The target was a bacterial high-potential iron-sulfur protein, a small electron carrier. Its site combined a helical stretch with neighbouring loops that offered hydrophobic side chains and exposed backbone.

Target sequence: MSSNTPDNSRRRLLKMAATGALLAPFAKFTSQAAYAGGHEKKLELDNPQAKALQYVHVATESTSPLYKDGSICGNCIQWKGGDAEWGQCVLFAGVVVANAGWCSAWAKG

Starting minibinder, 66 residues: SFEDLLAALRSMGIREQLGEYKRARRNFEVRLRQEQREDDPDPKVIKMLQQQIEAMNAMIEAAENQ

The two are predicted to dock like this:
Amino acid sequence: MSSNTPDNSRRRLLKMAATGALLAPFAKFTSQAAYAGGHEKKLELDNPQAKALQYVHVATESTSPLYKDGSICGNCIQWKGGDAEWGQCVLFAGVVVANAGWCSAWAKG
Amino acid sequence: SFEDLLAALRSMGIREQLGEYKRARRNFEVRLRQEQREDDPDPKVIKMLQQQIEAMNAMIEAAENQ
């Protein structure tokens, strides 16, 4: 859970768990190729790979220093979703990402 | 056979994903060099680009071991 943290002390409890999450879930990632389109789960913001690539469901909500105005999944070279609101991205097999979203690996399509 | 078809489709997906991870890493590397050469480099951008390169290295290594 991301939160605005006006106090400086104990708000950091969650960070160790999130940053300590390994990228080991790749085994699940490779097995997801059998999922049927349209039944795929939305990429969750707490997914370790989503966090690592600074994924957000709405691009303009990004606080990343790498974000550039106008960049969305829907105009990214990895996007495979056409005009759909949620679609496939090559970086996140087995799930769908928001057309209006963004991640740090964005590149113009 | 059906099993052979599934294995081929999985292998094609892994190769495509690996290619895009490597392209993303290269893009981060180019951006890092560009920022380091600016008259006024932003240390937050440099640190973040370095972190993204490390994340891509980990994802690439995991994908290559499958």

At the start, the binder's helix 2 ran across target V90, L91, S104 and A105, while helix 3 lay against target Q49, A52, L53 and the loop bearing P65 and L66. Nothing was measured in a lab: the structures and the verdict on each edit were computed.

## Round 1

The predicted binding verdict on E16K with M59K was far worse than for the starting design, the first reference. On helix 2, E16 had formed a salt bridge with target K80, and on helix 3, M59 had rested against target Q49 and L53. Neither lysine found a lasting partner, and the binder docked differently. Charge reversal and lost hydrophobic contact could each have contributed.

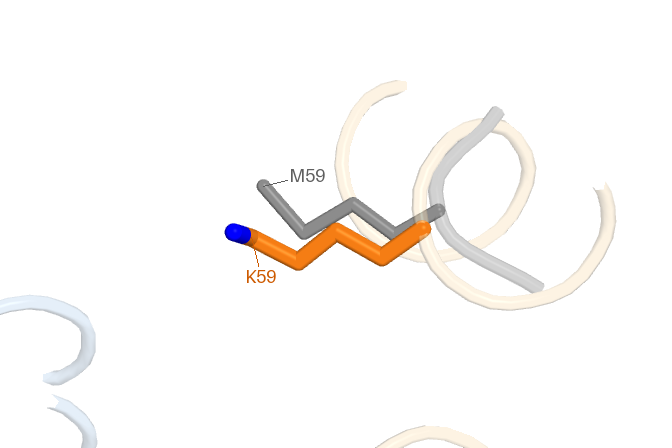
M59K, with the old binder laid onto the new pose, the old side chain gray and the new orange; target residues, blue elsewhere, are too distant to appear. Throughout, dashed lines are the polar contacts of just the one model drawn; the text follows the consensus of the predictions, so the two can differ.

## Round 2

Consider M48A with Q52K, both on helix 3, which improved predicted binding. Alanine gave up methionine's contacts with target Q54 and P65 but kept L66. Lysine retained the hydrogen bond to the backbone of target A52, exchanged a bond to S104 for one to Q54, and lay along Q54, L66 and S104. The smaller residue may have made room for the longer one. As the pose shifted, binder F28 reached target L53, and binder R31 moved its hydrogen bond from the backbone of target L66 to that of S104. This became the reference.

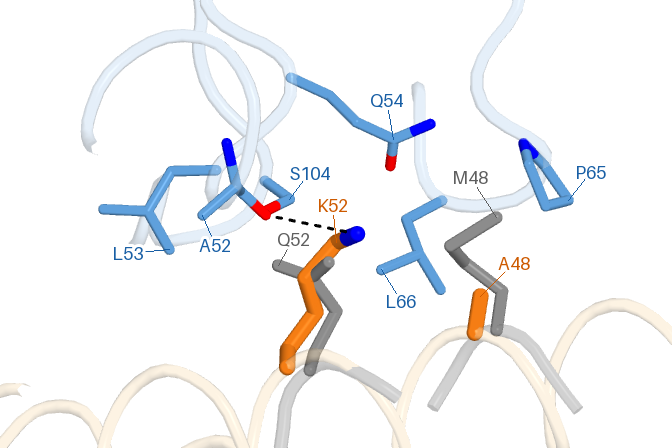
Q52K and M48A beside target A52, L53, Q54, P65, L66 and S104.

## Round 3

The R31W and L49E variant was predicted to lose much of its affinity. On helix 2, tryptophan gave up arginine's bond to the target S104 backbone. On helix 3, leucine had covered target L66, whereas glutamate only grazed target N8 in a shifted pose. A charged group probably suited that leucine surface poorly. Neither edit was kept.

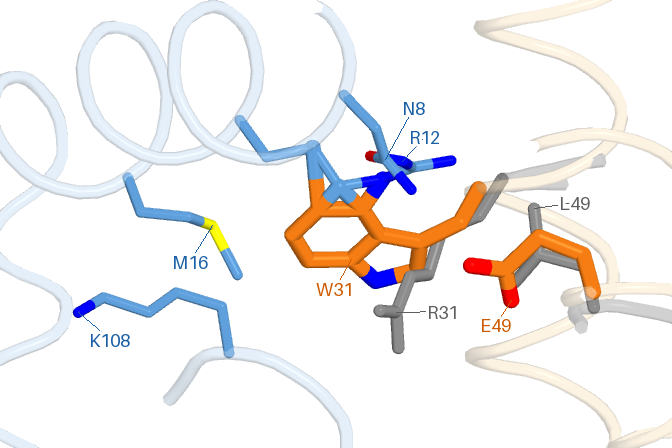
R31W and L49E near target N8, R12, M16 and K108, with the old binder laid onto the new pose.

## Round 4

For F28W with R31F on helix 2, the computed verdict was much weaker binding. F28 had fitted against target L53, S104 and A105, with binder R31 bonded alongside. The variant could not be placed reliably, so the explanation is an inference: tryptophan may have been too bulky, and a phenylalanine side chain cannot donate arginine's hydrogen bond.

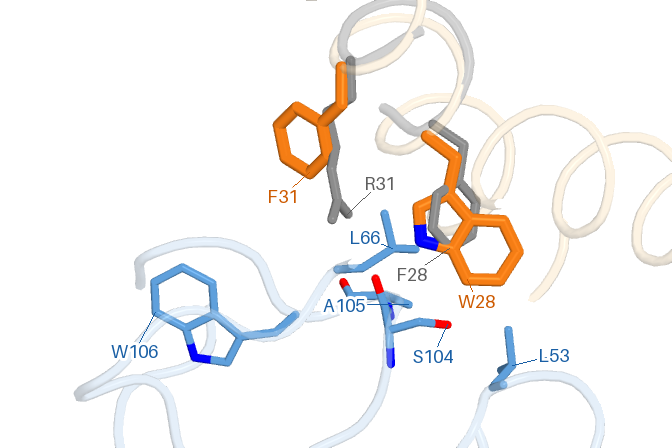
F28W and R31F laid onto the earlier pose, with target L53, L66, S104, A105 and W106.

## Round 5

Take N27H with A55R, which sharply worsened predicted binding. N27 on helix 2 had only brushed target W106 and A107, as A55 on helix 3 had brushed target A52. No dependable pose emerged. A long, charged arginine may have fitted badly against the target helix, though the histidine could also have mattered.

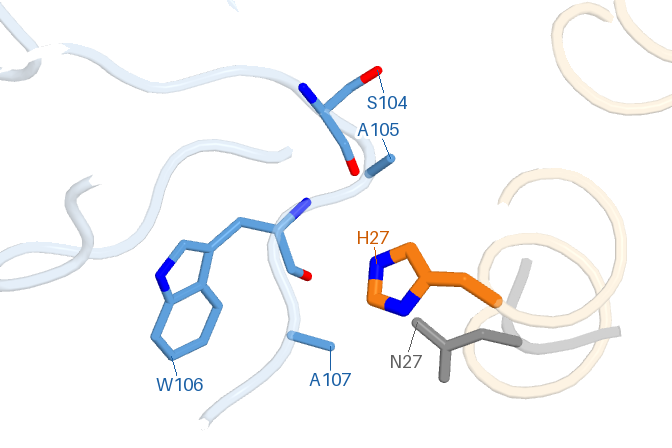
N27H laid onto the earlier pose, beside target S104, A105, W106 and A107.

## Round 6

The L5F and E20K variant was expected to bind far less tightly than the reference. Position 5 on helix 1 had no stable target contact before or after, and position 20 on helix 2 stayed against target V90. The contacts did not explain the loss.

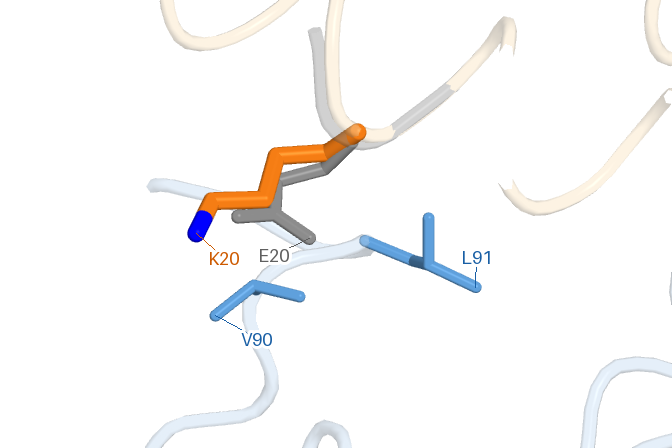
E20K beside target V90 and L91.

## Round 7

With L5D and M56F in the binder, the modelled verdict was a large decline. Phenylalanine on helix 3 made fuller contact with target L53 than methionine had, and aspartate on helix 1 came just within reach of target K51 and A52. However, binder K52 came off target S104, and binder M59 off target Q49. Added bulk may have disturbed those neighbours, or the new charge may have unsettled helix 1.

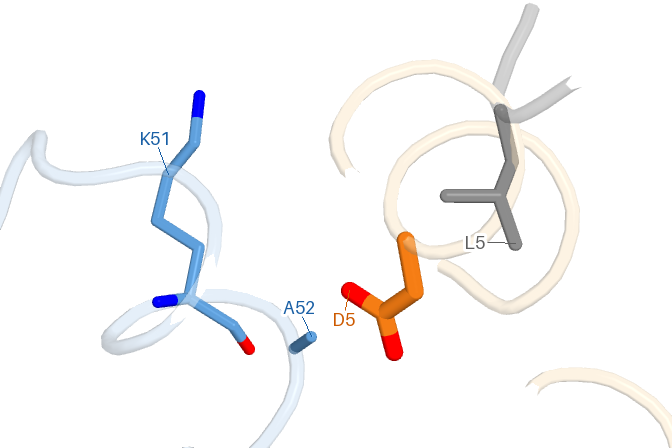
L5D near target K51 and A52, with the old binder laid onto the new pose.

## Round 8

Consider M12I with E20V, which left predicted binding about the same. Position 12 on helix 1 still had no consistent partner. Valine kept glutamate's contact with target V90 and added L91, suggesting that position 20 did not require a negative charge. The round 2 design remained the reference.

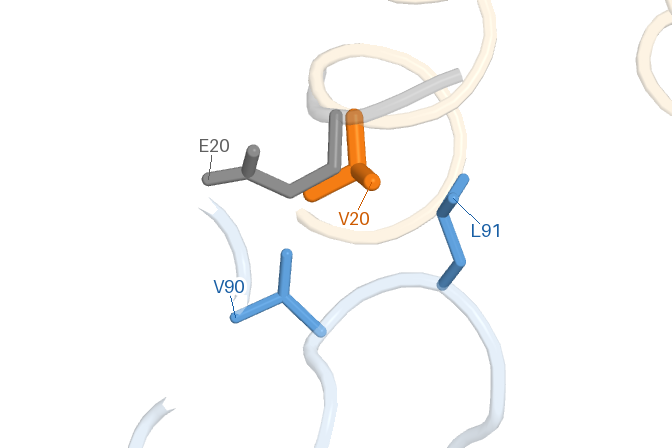
E20V beside target V90 and L91.

## Round 9

The E20L and N27L variant suffered a large loss of predicted affinity. Both helix 2 leucines found partners: L20 left target V90 for Q49, L53 and L91, while L27 settled against target Q78, L91 and A105. But the pose moved, breaking the bonds from binder R31 and K52 to the backbone of target S104 and A52, respectively. The new hydrophobic contacts may have drawn the helix into a poorer alignment.

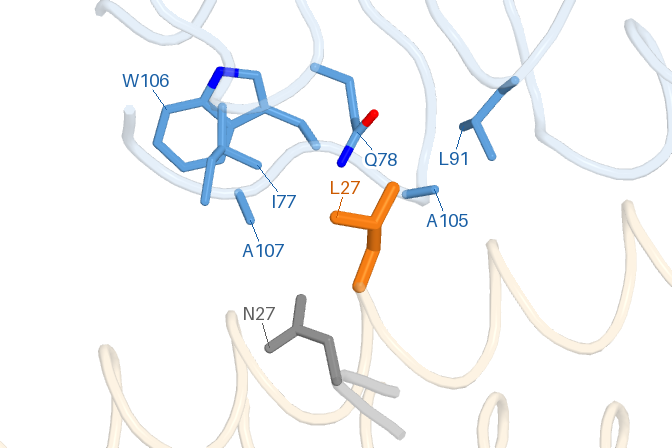
N27L among target I77, Q78, L91, A105, W106 and A107.

## Round 10

The computed binding verdict on E20D with A24V, both on helix 2, was roughly steady. The shorter aspartate still reached target V90, and valine extended alanine's contact with target L91 to include A105. There was apparently room for a little more bulk at position 24, but the pair was not carried forward.

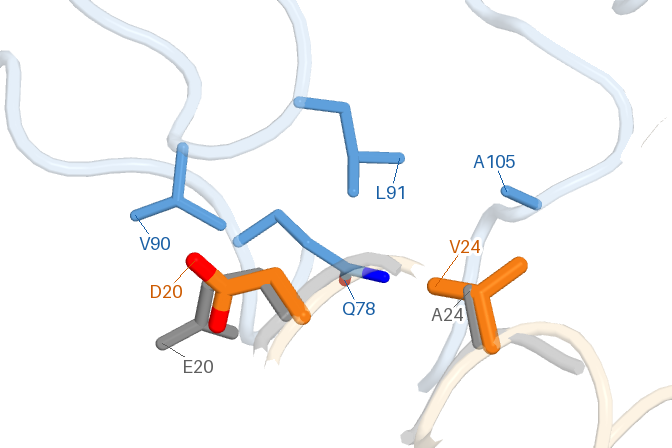
A24V and E20D beside target Q78, V90, L91 and A105.

## Round 11

Next came Y21H with L49I, which greatly weakened modelled binding. Y21 on helix 2 had hydrogen-bonded to target Q49 and leaned on L91, while binder L49 had met target L66. The variant had no trustworthy placement. Histidine's shorter reach and isoleucine's branching near the helix backbone were both possible causes.

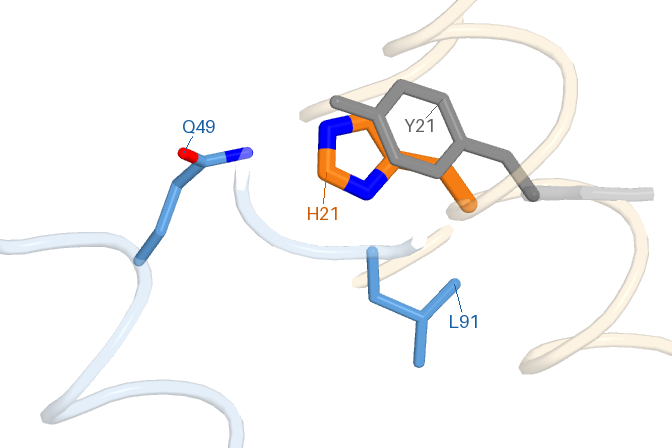
Y21H laid onto the earlier pose, with target Q49 and L91.

## Round 12

The Q36L and A55V variant was predicted to gain affinity. Position 36 on helix 2 made no persistent target contact in either form. On helix 3, where alanine had scarcely reached target A52, valine sat against both A52 and L53, plausibly filling a small hydrophobic gap. Helix 1 also joined in, with binder L5 meeting target K51 and A52, and binder L9 meeting target P48. Both edits passed into the new reference.

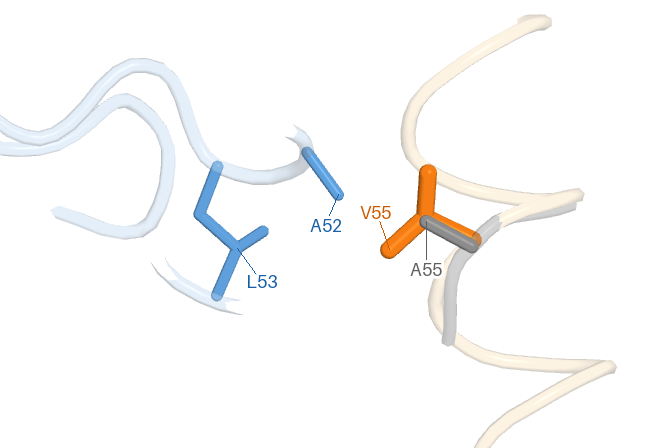
A55V beside target A52 and L53.

## Round 13

For L9I with F28N, the predicted verdict was far poorer binding. L9 on helix 1 had covered target P48, Q49 and A52, and F28 on helix 2 had spanned target L53, S104 and A105. The new pose was too uncertain to read. Asparagine probably could not replace the ring's broad surface, though reshaping position 9 may also have cost something.

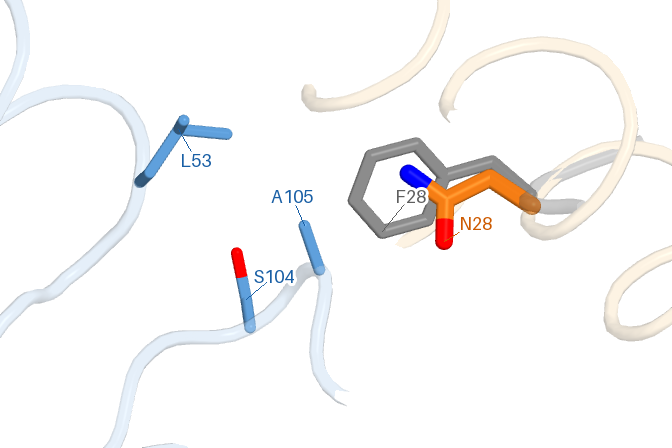
F28N laid onto the earlier pose, with target L53, S104 and A105.

## Round 14

Consider F28H with K52N, which worsened predicted binding. Histidine kept target A105 but lost L53, and asparagine gave up lysine's contacts with target A52, Q54 and L66. Both new side chains hydrogen-bonded to target S104 instead, while binder L5 and L9 slipped off target P48. Bonds concentrated on one loop residue seemed a poor exchange for side chains bridging the site.

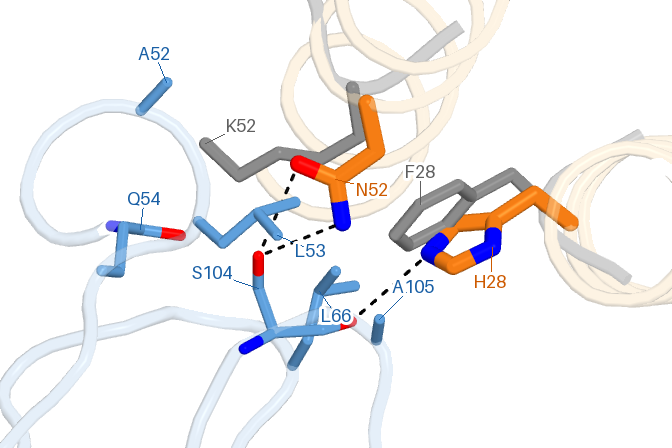
K52N and F28H among target A52, L53, Q54, L66, S104 and A105.

## Round 15

The Y21I and R31Y variant was computed to lose a great deal of affinity. Along helix 2, Y21 by then only skimmed target Q49 and L91, while R31 still bonded to the target S104 backbone. No reliable complex was obtained. Every aromatic tried at position 31 had fared badly, although always alongside another edit.

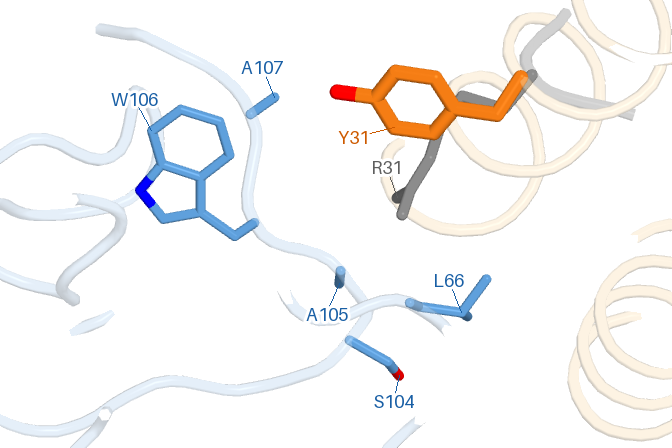
R31Y laid onto the earlier pose, with target L66, S104, A105, W106 and A107.

## Round 16

The modelled verdict on L9M with Y21I was much weaker binding. Isoleucine, like tyrosine, made only glancing contact with target L91. The larger change was on helix 1, where methionine held none of leucine's contacts with target P48, Q49 and A52, and binder L5 also came away. Leucine's shape may have helped seat that helix, but Y21I had featured in the previous loss too.

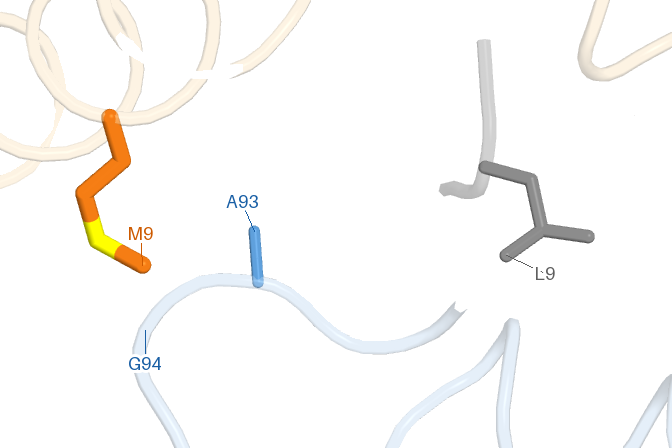
L9M near target A93 and G94, with the old binder laid onto the new pose.

## Round 17

Take L5R with A48T, which lowered predicted affinity. Threonine on helix 3 kept target L66 and added P65, but arginine lost leucine's hold on target P48, K51 and A52. The pose shifted, and binder A8 and L9 left target P48. A positive charge near target K51 may have discouraged helix 1 from docking, or the larger residue at 48 may have tilted the binder.

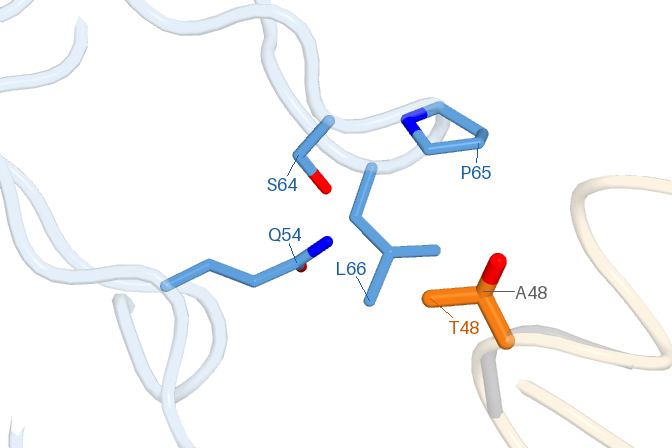
A48T beside target Q54, S64, P65 and L66.

## Round 18

The L49V and V55A variant was expected to bind far more weakly. On helix 3, V49 still met target L66, but A55 lost target L53 and hardly reached A52. The binder shifted, and its L5 left target P48, K51 and A52. This mirrored round 12 and supported a role for V55 in seating helix 1, without separating it from the edit at 49.

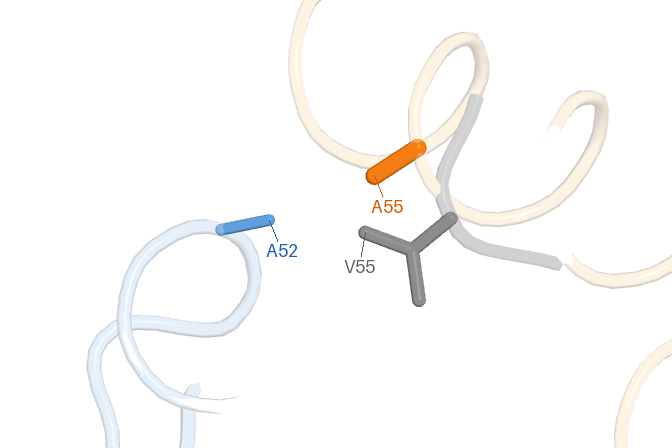
V55A near target A52, with the old binder laid onto the new pose.

## What the predictions favored

The best design was the round 12 reference, carrying Q36L, M48A, Q52K and A55V. It was predicted to bind far better than the start, with a confidently modelled interface.

Final sequence: SFEDLLAALRSMGIREQLGEYKRARRNFEVRLRQELREDDPDPKVIKALQQKIEVMNAMIEAAENQ

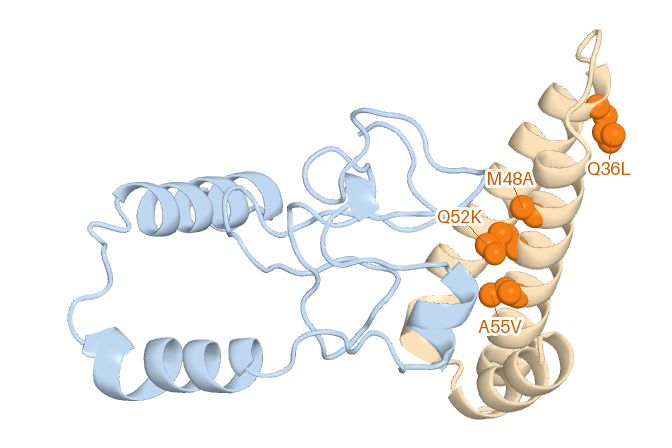
The final complex, with the target pale blue, the binder pale orange and the side chains changed from the start shown as orange spheres.

The predictions favored closely fitted hydrophobic side chains around the target's helical stretch: binder L5, A8, L9 and M12 around target P48, valine at 55 against target A52 and L53, and methionine at 59 against target Q49. Binder F28 linked target L53 to the S104 loop, while a small residue at 48 and leucine at 49 covered target L66. Long hydrogen-bond donors complemented these, with binder K52 reaching target Q54 and the A52 backbone, and binder R31 the target S104 backbone. Binder Q17, never edited, bonded to the backbone of target V90. Nearby, the binder tolerated valine or aspartate at 20 and valine at 24.

Because edits came in pairs, the cautions apply to single residues only by inference. The predictions disfavored designs with aromatics at 31, replacements for L9, Y21 or F28, new charges at 5, 49, 55 or 59, or even conservative swaps for L49. Extra contacts brought no predicted benefit when they came at the expense of the bonds to the target backbone or the seating of helix 1.